# Shaping a minibinder for a HigA antidote protein

A glutamate stands out from a helix of the target, a HigA family addiction module antidote protein from Bacteroidota. In the starting design, an 89-residue minibinder, it accepts hydrogen bonds from the backbone where the binder's first helix begins. All structures and binding outcomes here come from computation, not experiment.

Target sequence: MHPSKILKEEFVEPLEITAYKLSKETFIPKCRVREILKGNRRITADRALRLSKFFGTSAKFCRELQEDYDLEEEKTSKSSEFESIKQANCNV

Starting binder: QGVLVIRYYAGKDTLLKVKNAVKKAKSLEDAIKATIKILKKHLKKTKKHTRILESLIENDYKLLAKVKNGNPIAIKLAKAQVKKFKRAV

Predicted complex (target, then binder):
Amino acid sequence: MHPSKILKEEFVEPLEITAYKLSKETFIPKCRVREILKGNRRITADRALRLSKFFGTSAKFCRELQEDYDLEEEKTSKSSEFESIKQANCNV
Amino acid sequence: QGVLVIRYYAGKDTLLKVKNAVKKAKSLEDAIKATIKILKKHLKKTKKHTRILESLIENDYKLLAKVKNGNPIAIKLAKAQVKKFKRAV
């Protein structure tokens, strides 16, 4: 699931917070806040820390949502390259 | 934590349990405590999304503490989440 959907529907909308207010309080540029909320920009560790401080959530939560999404996107692209990678045959 | 997150990462059955517990809760604090209890039970049974579920529970503990301290943003968020749970499913 895209982390922007969770951020928007479960935090921003219930609190009735504008992109301007969120930008002001987190020190993330307003255009970047809008991109994050649209799903057009990743939630980096820096952004996760800023957002978690403001919302009172775990920064780990925001990062794990992004990581889960990133993995699912790569799996969905179904690269034959991934399927051709063989598991290491360790001598241990 | 919210309806969307619980439905996607913990499943529909768990969401229904949270909805029912939230409907019976007598306070915001009791609603959050009940949600935590249900998520912990699910975490014991599942091998899926364990890291996200652990951080979701951590978020709810943080929300509970802030609601207990009278934090107005936390109270507004918790009220909105309770309302969404009552409307869910």

Each mutant is built from and compared with the incumbent, the best design so far. Replacements always refer to the binder.

## The faces of helices 1 and 4

Problem: G2 donates a backbone hydrogen bond to target E10, while Y9 touches target L65 and bonds to D68. What do G2K and Y9I do?

Solution: Predicted binding is much weaker, and no reliable pose emerges. Glycine's flexibility may matter ahead of the helix, and isoleucine lacks tyrosine's hydroxyl.

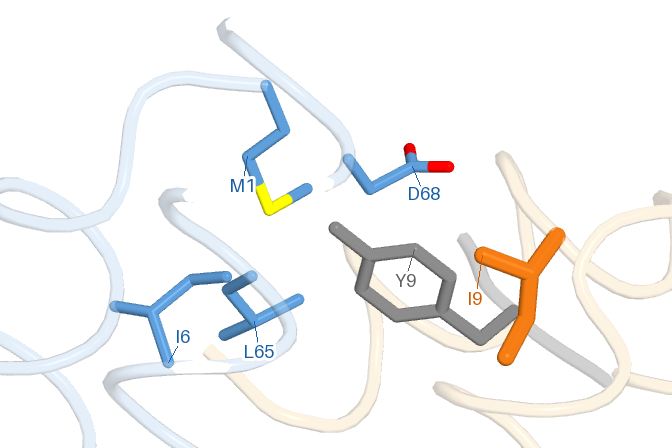
Y9I near target M1, I6, L65 and D68, with the old side chain gray, the new one orange and target residues blue. The close-ups each come from a single predicted structure, whose polar contacts are dashed; the description keeps to bonds found in a majority of the models.

Problem: E54 has no lasting target contact, and E58 rests against target S58. How do E54I and E58R fare?

Solution: The mutant underperforms in silico. Neither new residue holds a contact, so losing the touch on target S58 may contribute.

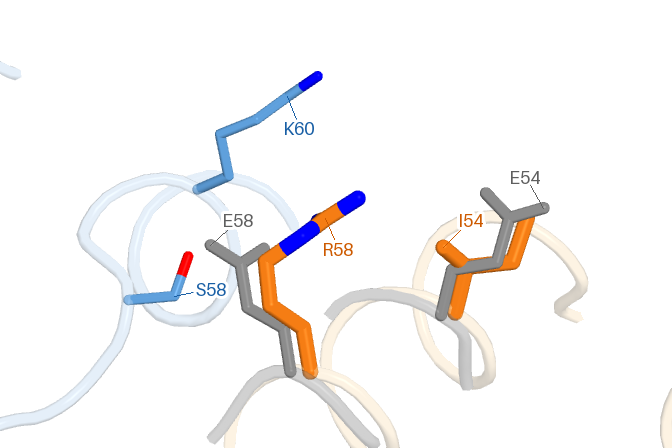
E58R and E54I, with target S58 and K60.

Problem: Y8 lies against target M1 and bonds to its backbone, while K66 grazes target G56. What follows from Y8R and K66E?

Solution: Computed binding goes down. R8 touches target M1 without the hydrogen bond, E66 has no steady partner, and binder L4 and V5 lose some packing. The ring may help seat helix 1.

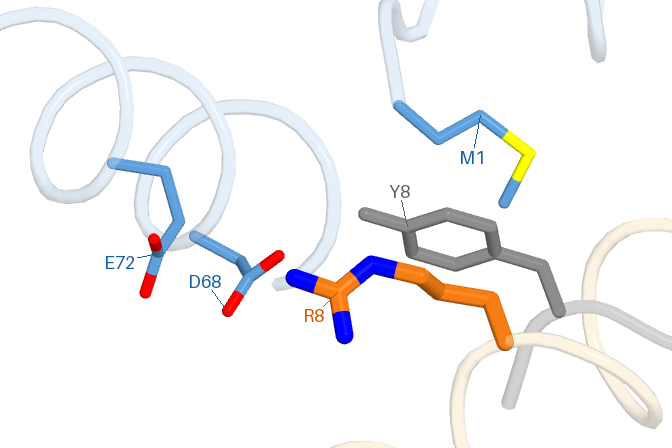
Y8R beside target M1, D68 and E72.

Problem: S55 and N59 both touch target F61 and bond to target E64 and the S58 backbone, respectively. K62 skims the target's G56–S58 loop. What about S55I, N59I and K62H?

Solution: The predicted effect is negative. Both isoleucines touch target F61 but forfeit the hydrogen bonds, and H62 makes no steady contact. Nonpolar packing alone seems insufficient here.

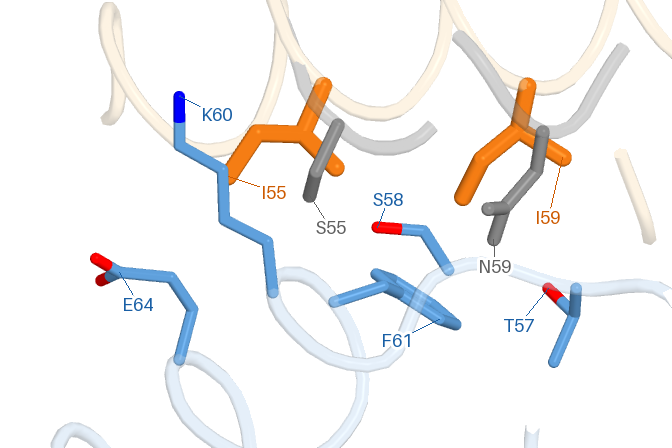
S55I and N59I among target T57, S58, K60, F61 and E64.

Problem: G2 bonds to target E10, and N59 to the backbone of target S58. What happens with G2E and N59E?

Solution: The pair is computed to be very unfavorable, with no dependable pose. E2 could repel target E10, though a shared need for glycine would also explain the earlier G2K result. Glutamate also lacks asparagine's hydrogen-bond donor.

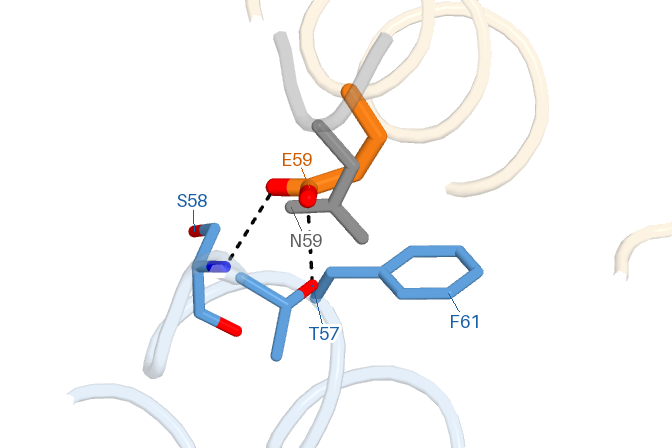
N59E near target T57, S58 and F61.

## Around target E10

Problem: L4 nestles among target M1, K5, I6, E9 and E10, and Y9 bonds to target D68. What comes of L4M and Y9F?

Solution: Predicted binding is weaker. M4 keeps its backbone bond to target E10 but stops packing against it, and F9 meets target L65 and D68 without a hydrogen bond. Either loss could matter.

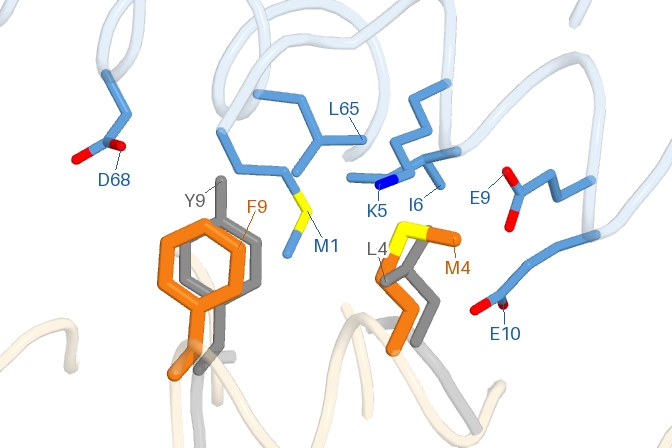
L4M and Y9F, with target M1, K5, I6, E9, E10, L65 and D68.

Problem: L4 sits against the target's first helix, E54 has no steady partner, and E58 touches target S58. How do L4F, E54L and E58W compare?

Solution: Computed binding drops sharply, and the placement becomes uncertain. A ring may fit poorly in leucine's niche, but no single cause can be isolated.

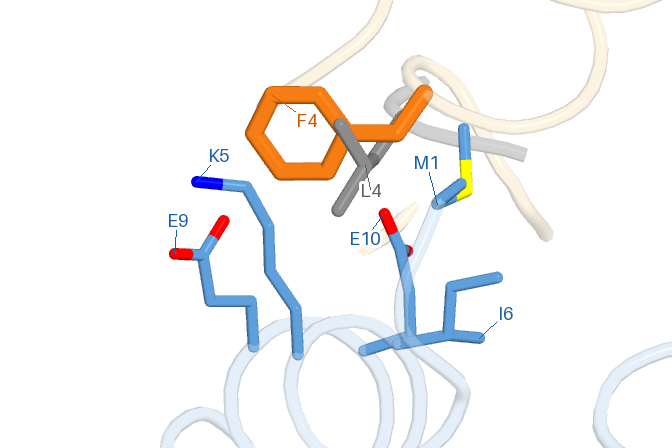
L4F beside target M1, K5, I6, E9 and E10.

Problem: G2 and L4 bond to target E10. K76 touches target L15, bonds to its backbone and forms a salt bridge with E16. What do G2K, L4K and K76W bring?

Solution: The mutant underperforms badly in silico and finds no convincing pose. Lysine puts charge where leucine packed, and tryptophan cannot form the salt bridge, so both regions may suffer.

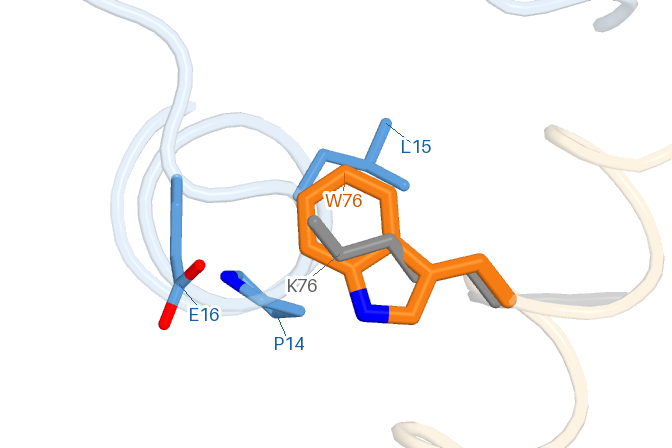
K76W near target P14, L15 and E16, with the mutant laid onto the earlier design's pose.

Problem: V5 contacts target I6, E10 and F61, while Q81 only brushes target E10. What results from V5M and Q81W?

Solution: Predicted binding is stronger, and this mutant becomes the incumbent. M5 also reaches target F11, while W81 lies against target E10 and F11 and bonds to the E10 backbone. Fuller coverage plausibly outweighs the losses, which include Y9's bond to target D68.

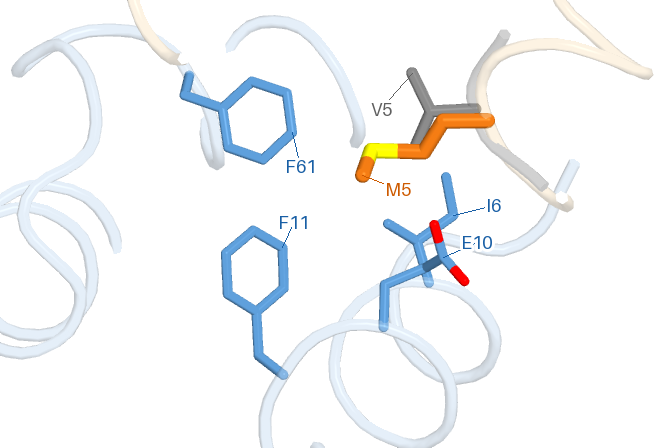
V5M with target I6, E10, F11 and F61.

## Around target F61 and L15

Problem: I52 touches target E64 and D68, and I73 touches target L15. What is the effect of I52M and I73M?

Solution: The pair is computed to be favorable and is carried forward. M52 meets target F61 and E64, M73 adds target F54 and F55, and Y9 regains its bond to target D68. Long, flexible methionines probably reach aromatic surface that isoleucine misses.

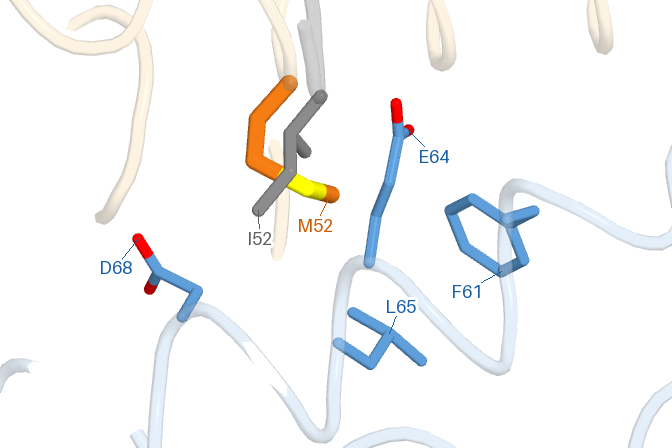
I52M among target F61, E64, L65 and D68.

Problem: Binder I6 and K41 have no steady target contacts, and S55 bonds to target E64. How do I6V, K41S and S55T perform?

Solution: The mutant outperforms the incumbent in silico and takes its place. T55 keeps the bond and packs against target K60, F61 and E64, while binder V3 gains a backbone bond to target E10. Threonine offers both a hydroxyl and a methyl, a plausible advantage, though V6 and S41 could help indirectly.

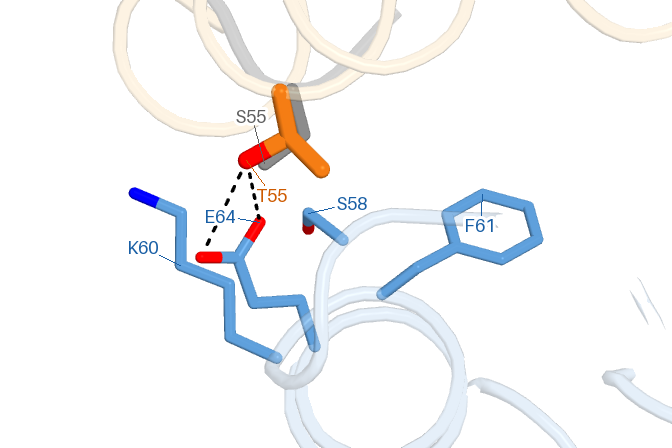
S55T with target S58, K60, F61 and E64.

Problem: L56 and K66 lightly touch target F61 and G56, respectively, and K76 grips target L15 and E16. What do L56H, K66E and K76F yield?

Solution: The predicted effect is strongly negative, leaving no trustworthy pose. Phenylalanine cannot supply lysine's polar bonds, and histidine may sit poorly beside target F61.

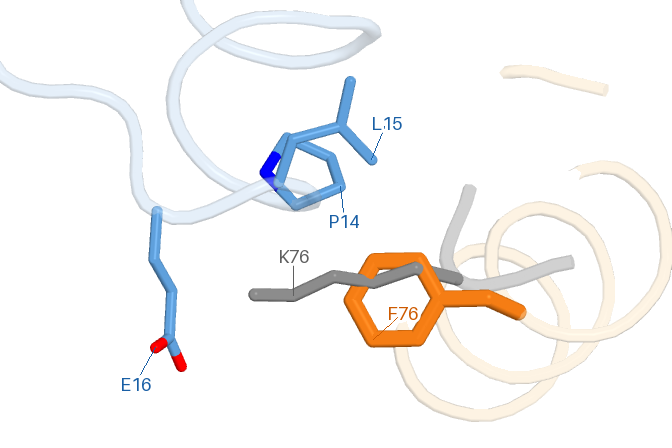
K76F near target P14, L15 and E16.

## The polar rim and its neighbors

Problem: Y8 bonds to target M1 and E72, R51 forms salt bridges with target E64, E67 and D68, and K76 pairs with target E16. What follows from Y8K, R51H and K76G?

Solution: Computed binding goes down. K8 bridges to target E72 but loses the M1 hydrogen bond, H51 only grazes target E64, and G76 loses contact. The new charge pair apparently cannot repay those removed.

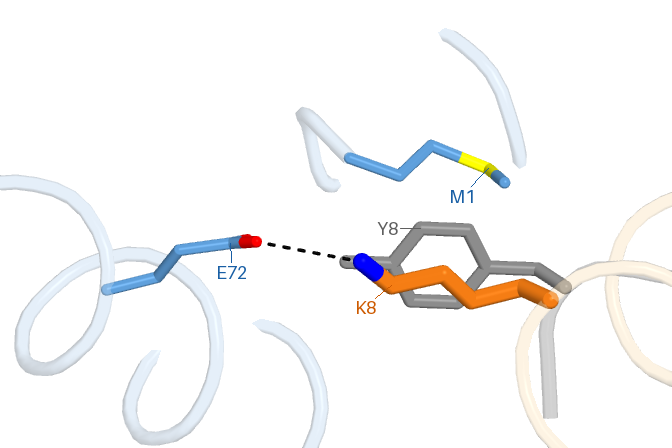
Y8K beside target M1 and E72.

Problem: N59, K76 and K84 bond to the target backbone at S58, L15 and E9, respectively. What about N59Q, K76N and K84H?

Solution: Predicted binding is far weaker. Q59 touches target T57 and F61, N76 skims target L15, and H84 meets target P14. Those backbone bonds and the bridge to target E16 vanish, suggesting that donors need the right reach.

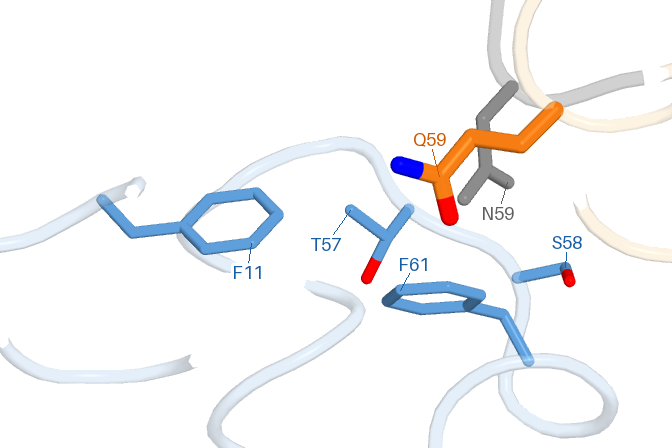
N59Q with target F11, T57, S58 and F61.

Problem: E58 touches target S58, and K62 lies along target T57 and S58. What happens with E58R and K62I?

Solution: Computed binding is about unchanged, and the incumbent stays. R58 now bridges to target E64 and I62 touches target S58, but binder M5, R51 and M52 each lose some packing. Gains and losses may cancel.

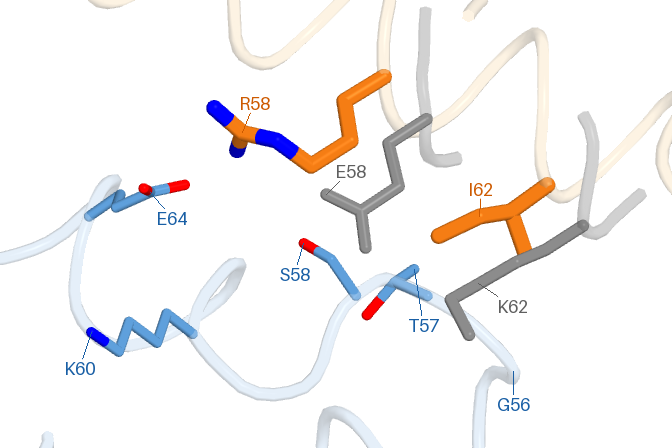
K62I and E58R near target G56, T57, S58, K60 and E64.

Problem: K62 contacts target T57 and S58, and K76 holds target L15 and E16. How do K62E and K76G fare?

Solution: They are computed to be highly unfavorable. E62 and G76 scarcely reach the target, despite a new bridge from binder E58 to target K60. Trading lysines for an acid and a glycine probably suits this largely acidic site poorly.

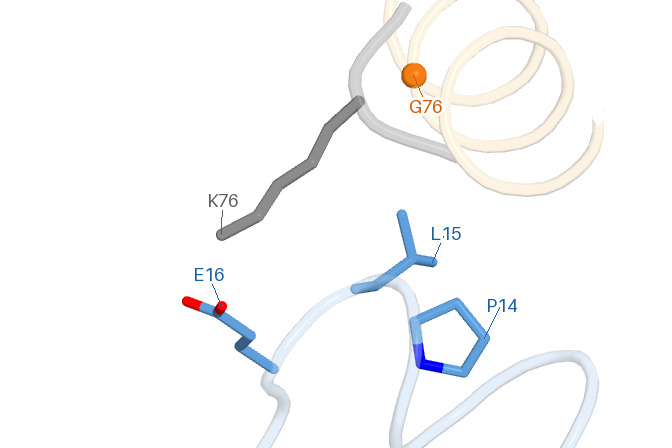
K76G with target P14, L15 and E16.

Problem: M5 spans target I6, E10, F61 and L65, N59 bonds to the target S58 backbone, and K76 pairs with target E16. What do M5N, N59L and K76V do?

Solution: Computed binding falls steeply. N5 bonds to target E10 but packs only against F61, while L59 and V76 offer packing without polar bonds. Each side chain seems mismatched to its surroundings.

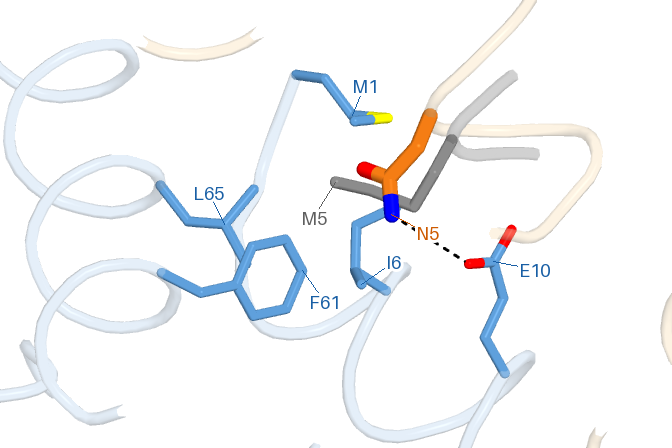
M5N among target M1, I6, E10, F61 and L65.

## The whole interface

The best design carries V5M, I6V, K41S, I52M, S55T, I73M and Q81W. Its modelled interface is confident, and its predicted binding is much stronger than the starting design's.

Final binder: QGVLMVRYYAGKDTLLKVKNAVKKAKSLEDAIKATIKILKSHLKKTKKHTRMLETLIENDYKLLAKVKNGNPMAIKLAKAWVKKFKRAV

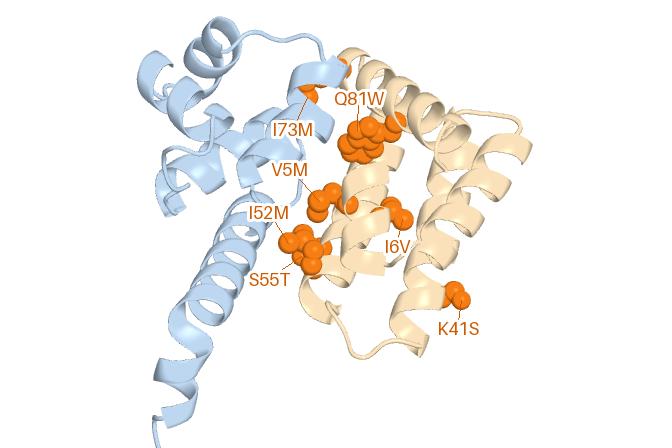
The final complex, with the target pale blue, the binder pale orange and the changed side chains as orange spheres.

Because replacements come in groups, preferences at single positions remain inferences. The predictions favor an intact start to helix 1, with G2, V3 and L4 offering backbone hydrogen bonds to target E10. They also favor long nonpolar side chains over the target's hydrophobic surface: M5 and M52 at target F61 and L65, M73 at target L15 and F55, and L77 and W81 at target F11.

Around that core, the models prefer well-placed polar groups. Binder Y8 bonds to target M1 and E72, Y9 to target D68, and T55 to target E64. Binder N59 and K84 reach the target backbone, while R51 and K76 pair with target acids.

The changes to avoid, by these predictions, are charge at binder position 2, substitutes for L4 or Y8, and loss of the hydrogen bonds from N59 or K76. Every mutant altering one of those residues underperforms in silico, even when it gains a contact elsewhere.